# Design review: a nanobody against an Asp23/Gls24 family protein

The target was an Asp23/Gls24 family envelope stress response protein from Bacillota, possibly a single domain of it.

Target sequence: MSEKQILNKISEEIIAMSASRAVLGVPGVNHLSDNLIEKIVGKDSPAKGIKVSKEKDKISIDVFVVVDYGVKIPQLAWDIQTTVKEHVLKIINVKVSAVNIHVQGVSLPKKFRRNDE

Starting nanobody, numbered sequentially along the chain: EVQLVESGGGLVQPGGSLRLSCAASGRTDSTVVMGWFRQAPGQEREFVALIVLKLDYTDYSDSAKGRFTISRDNAKNTVYLQMNSLKPEDTGVYFCAAIQFSGGIRTYWGQGTQVTVSS

Backbone model:
Amino acid sequence: MSEKQILNKISEEIIAMSASRAVLGVPGVNHLSDNLIEKIVGKDSPAKGIKVSKEKDKISIDVFVVVDYGVKIPQLAWDIQTTVKEHVLKIINVKVSAVNIHVQGVSLPKKFRRNDE
Amino acid sequence: EVQLVESGGGLVQPGGSLRLSCAASGRTDSTVVMGWFRQAPGQEREFVALIVLKLDYTDYSDSAKGRFTISRDNAKNTVYLQMNSLKPEDTGVYFCAAIQFSGGIRTYWGQGTQVTVSS
């Protein structure tokens, strides 16, 4: 692997890790999903539930999450998008063009796992 | 505009330890990542370890995991590589890198420090 390829792979890994930390800090996010849609994630995702894509010098991030029961998904998606863009720019000085949110599931509270009566 | 000076290389027997230091000076406020790369004769420079300065996140190559530890001293703008359980295949010139992401990837390199692991 050439030096340029190594540095590019490192940058993508760091972008993905920075985005992951931002997502996990948003109230209403339960966890990042390791059940990836192959078309969206690609073969070289550097962090669980995060796919970084670079096209025409623009960086896009796909986020795959399981959310808490009862969250307002459109508001949560907006919060994730905003937080990821702000965090990645602030921490690693990378401008993200798009953050695409894929809700993979909802985490049910323990009381819903009991038998209904 | 970032200058990097490595030190701490030398000759060591297999199983031994070395601690490399990298002192950064100049305009270091735009640096996002510091790391270590190494190069054996006739080979390309390969990744060893990195630290993301604002996140205290570290990562290692497969060959370095469990044996090498990257750390930093923010007060002195210095990054260290503690190398334990050294093997002959760790022999090479170790380069410190400072990486910035503004306007693409920009990398500053030190001059390197020689590490030789031989009986």

Every structure and binding outcome described here was computed rather than measured.

## Round 1: V33I, L50F, F101W, T107V

Binder V33 rested on target I14, L50 on I10, and F101 on S11, I14, I92 and V94, while T107 grazed L7. The predicted verdict on mutating all four was a large loss. No reliable pose emerged. Three side chains grew against closely spaced target residues, so crowding was a possible cause.

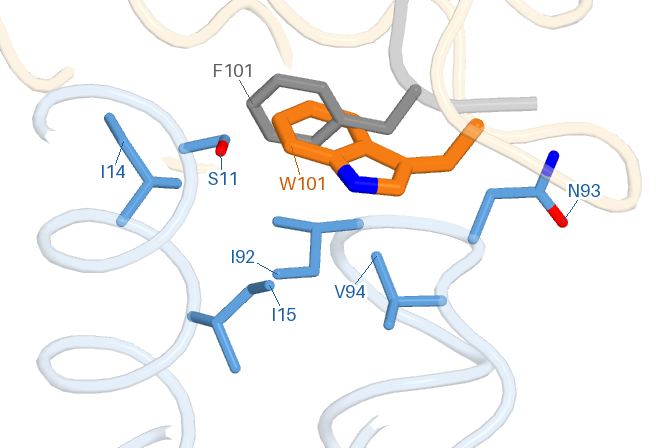
F101W is shown near target S11, I14, I92 and V94, with the old side chain gray, the new one orange and target residues blue. Only one of the repeated predictions is pictured each time, with dashes for its possible hydrogen bonds; some don't hold up in repeat predictions, and the text doesn't count them.

## Round 2: V33D, L50S, Y57E, S102T

Binder V33, L50 and Y57 covered target I14, I10 and M17 respectively, and S102 brushed N93. With these mutations, binding was expected to fall far below that of the incumbent, the best design so far. The complex could not be modelled confidently. Charged or polar groups probably made poor partners for those hydrophobic helix residues.

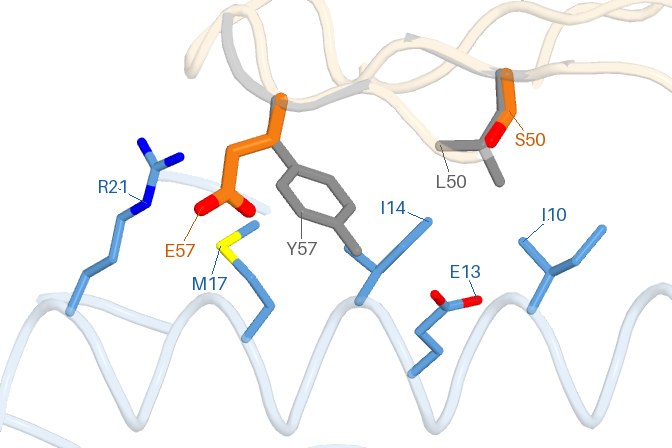
Y57E and L50S are laid onto the earlier pose beside target I10, E13, I14 and M17.

## Round 3: L55H, Y57W, S102Y, I105F

Binder L55 lay against target S18, R21 and I91, its backbone hydrogen-bonded to R21. Y57 met M17, S102 grazed N93, and I105 covered L7, N8 and S11. Predicted binding was greatly diminished by the mutations. No trustworthy pose remained, perhaps because the surface could not accommodate so many new or larger rings.

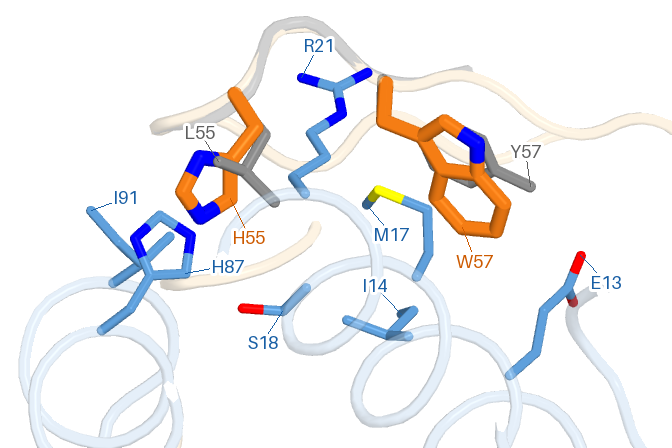
L55H and Y57W are laid onto the earlier pose near target M17, S18, R21 and I91.

## Round 4: L50G, K54S, F101K, S102R

Binder L50 contacted target I10, and K54 leaned on I91 while hydrogen-bonding to the K90 backbone. F101 occupied the patch around I14 and I92, with S102 beside N93. The mutated sequence was predicted to bind far more loosely. Its placement was uncertain; stripping two side chains and putting a charge at a hydrophobic patch were both plausible causes.

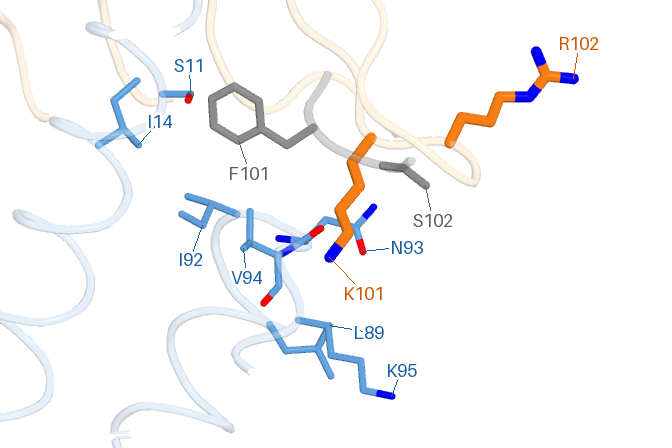
F101K and S102R are laid onto the earlier pose near target I14, I92, N93 and V94.

## Round 5: K54G, F101L, S102G, G103L

Binder K54, F101 and S102 held the contacts just described, while G103 had no steady partner. The predicted verdict was neutral, and the incumbent stayed.

L101 kept target S11, I14 and I92 but not V94. L103 reached D57, K58 and I59, the G102 backbone hydrogen-bonded to the target's K54, and binder I99 settled on L7. G54 lost the bond to K90 and scarcely met I91. Gains in CDR3 may have offset that loss in CDR2.

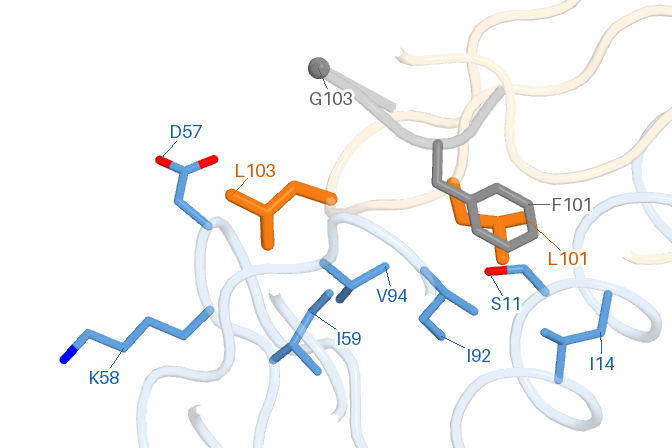
F101L and G103L are shown with target S11, I14, I92, D57, K58 and I59.

## Round 6: V33T, V52D, F101N, S102W

Binder V33, V52 and F101 all converged on target I14, and S102 skimmed N93. Binding of this variant was expected to drop sharply. No dependable pose was found. Surrounding I14 with polar groups would probably cost their hydration without supplying hydrogen-bond partners.

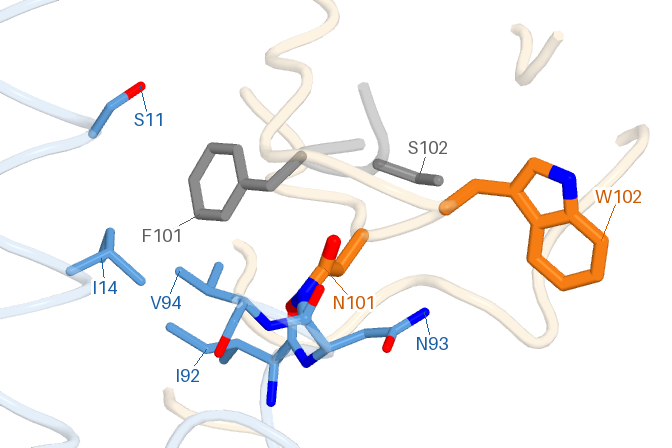
F101N and S102W are shown near target I14, I92, N93 and V94.

## Round 7: Q100E, F101L, S102G, I105L

All four mutations lay in CDR3. Binder Q100 had no steady contact, F101 covered target S11, I14, I92 and V94, S102 grazed N93, and I105 met L7, N8 and S11. Predicted binding was enhanced, and the variant became the incumbent.

L101 retained all of the phenylalanine's partners, G102 lightly touched I92, N93 and V94, and L105 kept L7 and N8. E100 still had no steady partner. The contacts did not clearly explain the gain, though a smaller, more flexible loop tip may have seated more easily.

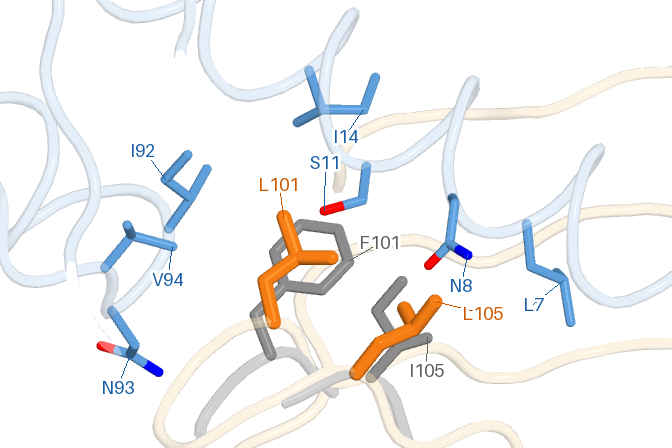
F101L and I105L are shown against target L7, N8, S11, I14, I92 and V94.

## Round 8: S30K, I99R, G102D, L105P

Binder S30 and I99 grazed target N93 and L7 respectively, G102 skirted I92, N93 and V94, and L105 rested on L7 and N8. The new sequence was predicted to bind much more loosely.

R99 pressed on L7 and hydrogen-bonded to N8 and S11, D102 met N93 and V94, and K30 still only grazed N93. P105 lost steady contact. The added bonds apparently could not make up for losing the leucine or stiffening the loop.

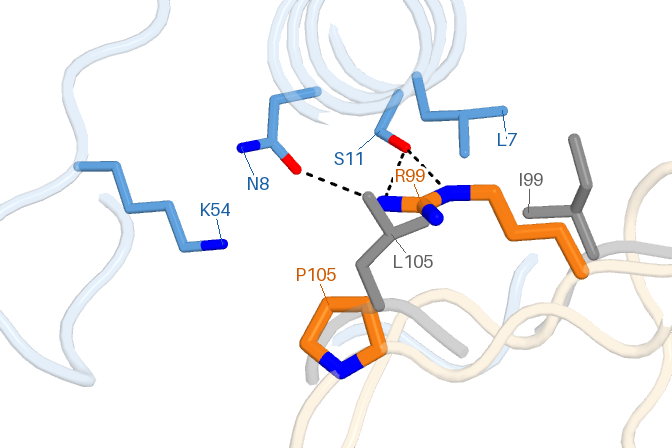
I99R and L105P are shown near target L7, N8 and S11.

## Round 9: V32A, D56E, G103L, T107V

Binder V32 sat on target I92, D56 grazed R21, G103 had no steady partner, and T107 lay on L7. The predicted verdict was a gain, and all four mutations were carried forward.

L103 extended the interface to D57, K58 and I59, at a target loop and strand. A32 kept I92, and V107 gave L7 a fully hydrophobic partner. E56 made no steady contact, and L101 let go of V94. The wider footprint was a plausible reason, although no mutation was isolated.

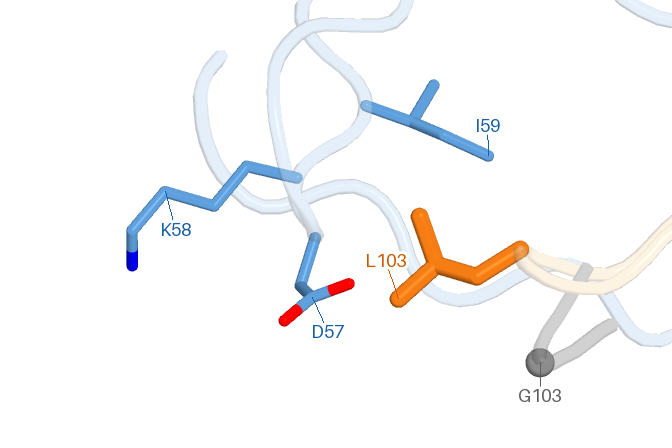
G103L is shown at target D57, K58 and I59, with the old binder laid onto the new pose.

## Round 10: S30H, I99W, L103H, L105H

Binder S30 and I99 lightly touched target N93 and L7, L103 spanned D57 to I59, and L105 covered L7 and N8. The variant was expected to bind far less well than the incumbent.

H103 hydrogen-bonded to D57 but gave up K58 and I59, and H105 only grazed N8. H30 changed little, while W99 gained packing on L7 and binder F37 on I6. Replacing both leucines with polar rings probably cost more than these additions returned.

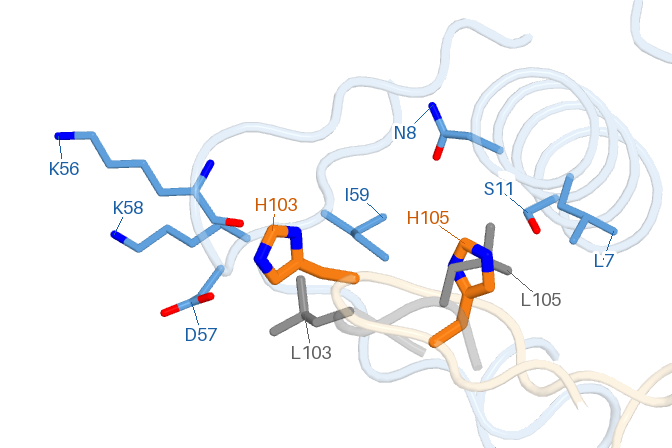
L103H and L105H are shown near target L7, N8, D57, K58 and I59.

## Round 11: A32V, L50F, L101Y, G102Y

Binder A32 touched target I92, L50 covered I10 and I14, and L101 met S11, I14 and I92. G102 brushed target K54, I59 and V94. Modelled binding was greatly diminished.

V32 and F50 kept their partners. Y101 hydrogen-bonded to the L7 backbone but left I92, Y102 lay on N93, and L103 lost its whole patch. The tyrosines may have displaced CDR3, a cost that new contacts elsewhere, including a bond from binder Y57 to target E13, did not repay.

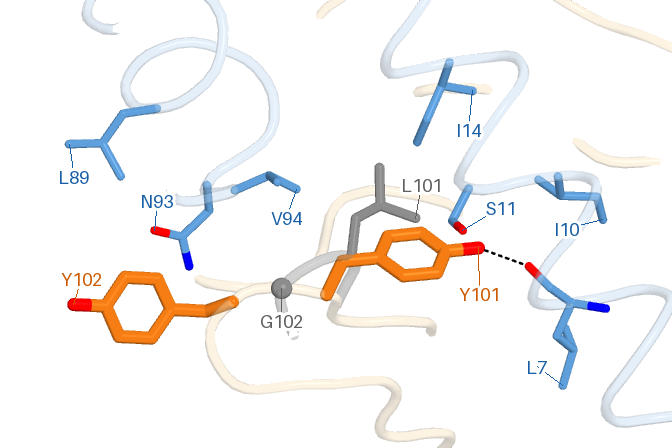
L101Y and G102Y are shown near target L7, S11, I14, N93 and V94.

## Round 12: S30V, V33M, K54Y, L105K

Binder S30 grazed target N93, V33 met I14, K54 engaged K90 and I91, and L105 covered L7 and N8. This sequence was predicted to bind far more loosely.

K105 hydrogen-bonded to N8 but left L7 and approached the target's K54, a like charge. Y54 kept I91 without the bond to K90, and V30 lost contact. M33 added I10, while A32 lost I92 and L50 lost I14. Repulsion and the missing bond probably outweighed scattered new packing.

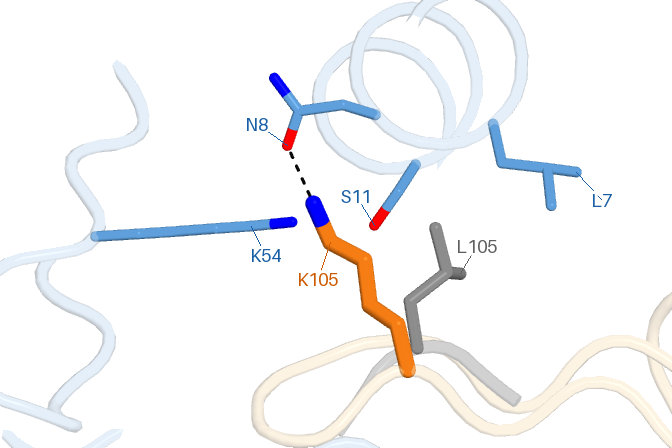
L105K is shown with target L7, N8, S11 and K54.

## Round 13: K54I, L55E, L101I, V107Y

Binder K54 engaged target K90 and I91, L55 lay on M17 and I91, L101 on S11, I14 and I92, and V107 on L7. The predicted verdict was a large loss.

E55 kept its packing and added a salt bridge to R21 and hydrogen bonds to R21 and H87, while Y107 stayed on L7. I54 lost the K90 bond, and I101 traded I92 for I15 and V94. Those losses may have mattered, as may the cost of partly burying a glutamate.

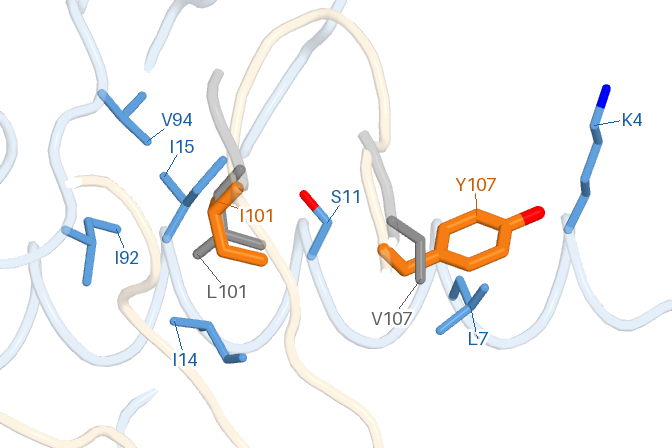
L101I and V107Y are shown near target L7, S11, I14, I15, I92 and V94.

## Round 14: L55F, E56R, I99S, L101I

Binder L55 bridged target M17 and I91, E56 had no steady partner, I99 grazed L7, and L101 met S11, I14 and I92. Binding was expected to decrease steeply. No credible pose was available to explain it. L101I had now appeared in both this loss and the last, hinting that side-chain shape mattered there.

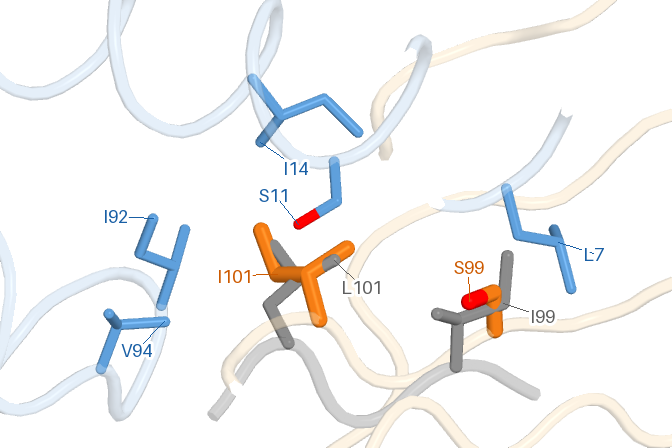
L101I and I99S are shown near target L7, S11, I14 and I92.

## Round 15: K54R, L55F, L101K, L105G

Binder K54 and L55 flanked target I91, L101 reached I14 and I92, and L105 covered L7 and N8. Predicted binding was severely diminished. The pose was unreliable, plausibly because CDR3 lost two hydrophobic contact residues and gained a charge facing I14.

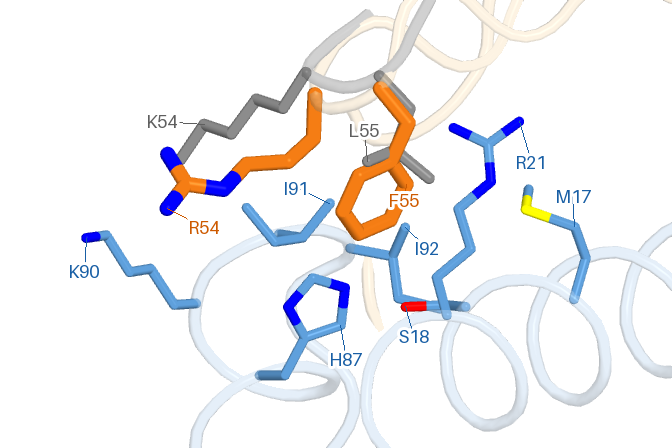
L55F and K54R are laid onto the earlier pose near target M17, R21, K90 and I91.

## Round 16: S30G, K54R, L103F, L105I

Binder S30 grazed target N93, K54 bonded to the K90 backbone, L103 spanned D57 to I59, and L105 met L7 and N8. The variant was predicted to bind about as tightly as the incumbent, which was retained.

R54 hydrogen-bonded to the I91 backbone instead, and F103 shifted to target K54, K56 and D57. I105 added S11, G30 still grazed N93, and binder F37 lost L7. Preserving each position's chemical role probably explained the tolerance.

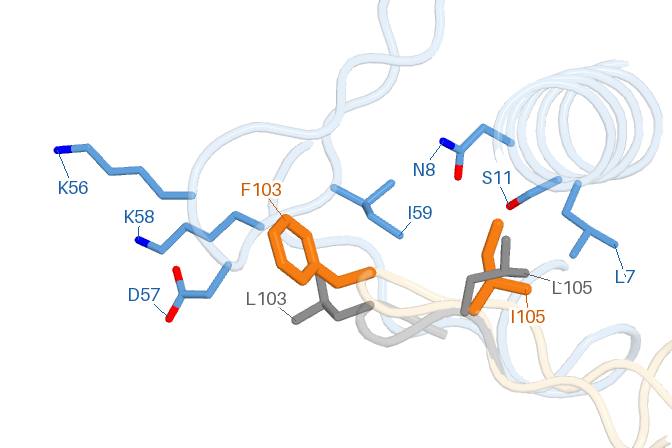
L103F and L105I are shown near target L7, N8, S11, K56 and D57.

## Round 17: K54T, L55R, E56D, V107E

Binder K54 engaged target K90 and I91, L55 covered M17 and I91, E56 lacked a steady partner, and V107 lay on L7. The predicted verdict was a large loss. No convincing pose formed. R55 would have put a positive charge near target R21, and E107 a carboxylate against L7, either of which could have contributed.

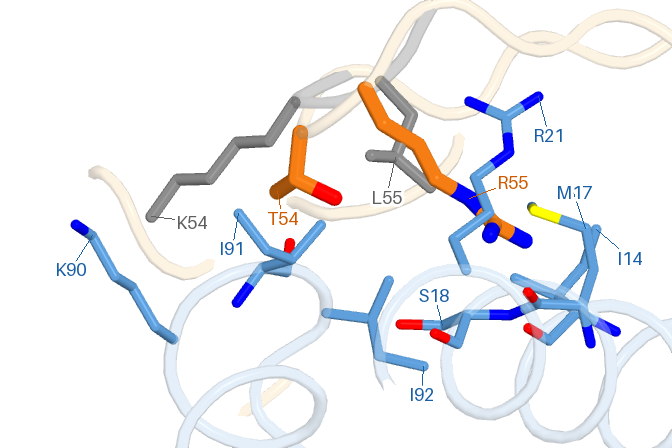
L55R and K54T are laid onto the earlier pose near target M17, R21, K90 and I91.

## The final design

The best design came from round 9 and carried V32A, D56E, Q100E, F101L, S102G, G103L, I105L and T107V. It was predicted to bind better than the start, with a confidently modelled interface.

Final sequence: EVQLVESGGGLVQPGGSLRLSCAASGRTDSTAVMGWFRQAPGQEREFVALIVLKLEYTDYSDSAKGRFTISRDNAKNTVYLQMNSLKPEDTGVYFCAAIELGLGLRVYWGQGTQVTVSS

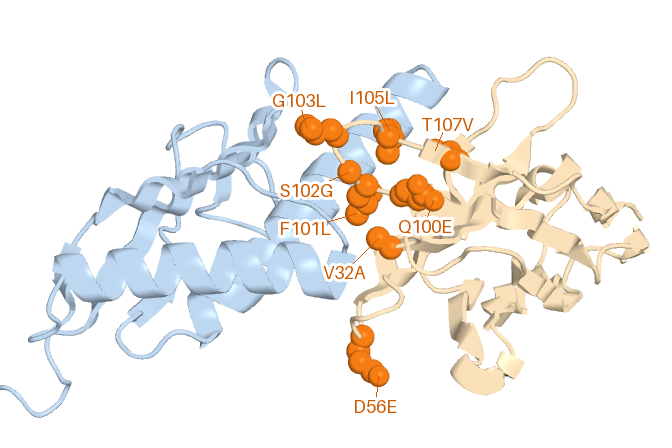
The final complex is shown with the target pale blue, the binder pale orange and the mutated side chains as orange spheres.

## What this target wants

The predictions favored hydrophobic cover for the target's L7, I10, I14, M17, I91 and I92. Binder V33, L50, V52 and L101 surrounded I14, with F47 on I10, L55 and Y57 on M17, and A32 on I92. F37, L105 and V107 covered L7, while framework R45 formed a salt bridge with target E3.

In CDR3, they favored leucine at 101, glycine at 102, leucine or phenylalanine at 103 to reach the region around target D57, and leucine or isoleucine at 105. In CDR2, they favored keeping L55, along with lysine or arginine at 54 to bond to the backbone of target K90 or I91, although glycine there was tolerated alongside CDR3 changes.

Because mutations always came in groups, these preferences remained inferences. The predictions argued against polar or charged replacements on the hydrophobic face, bulky residues at 102, and a positive charge at 105 near the target's K54. New hydrogen bonds repeatedly failed to rescue variants that gave up existing packing.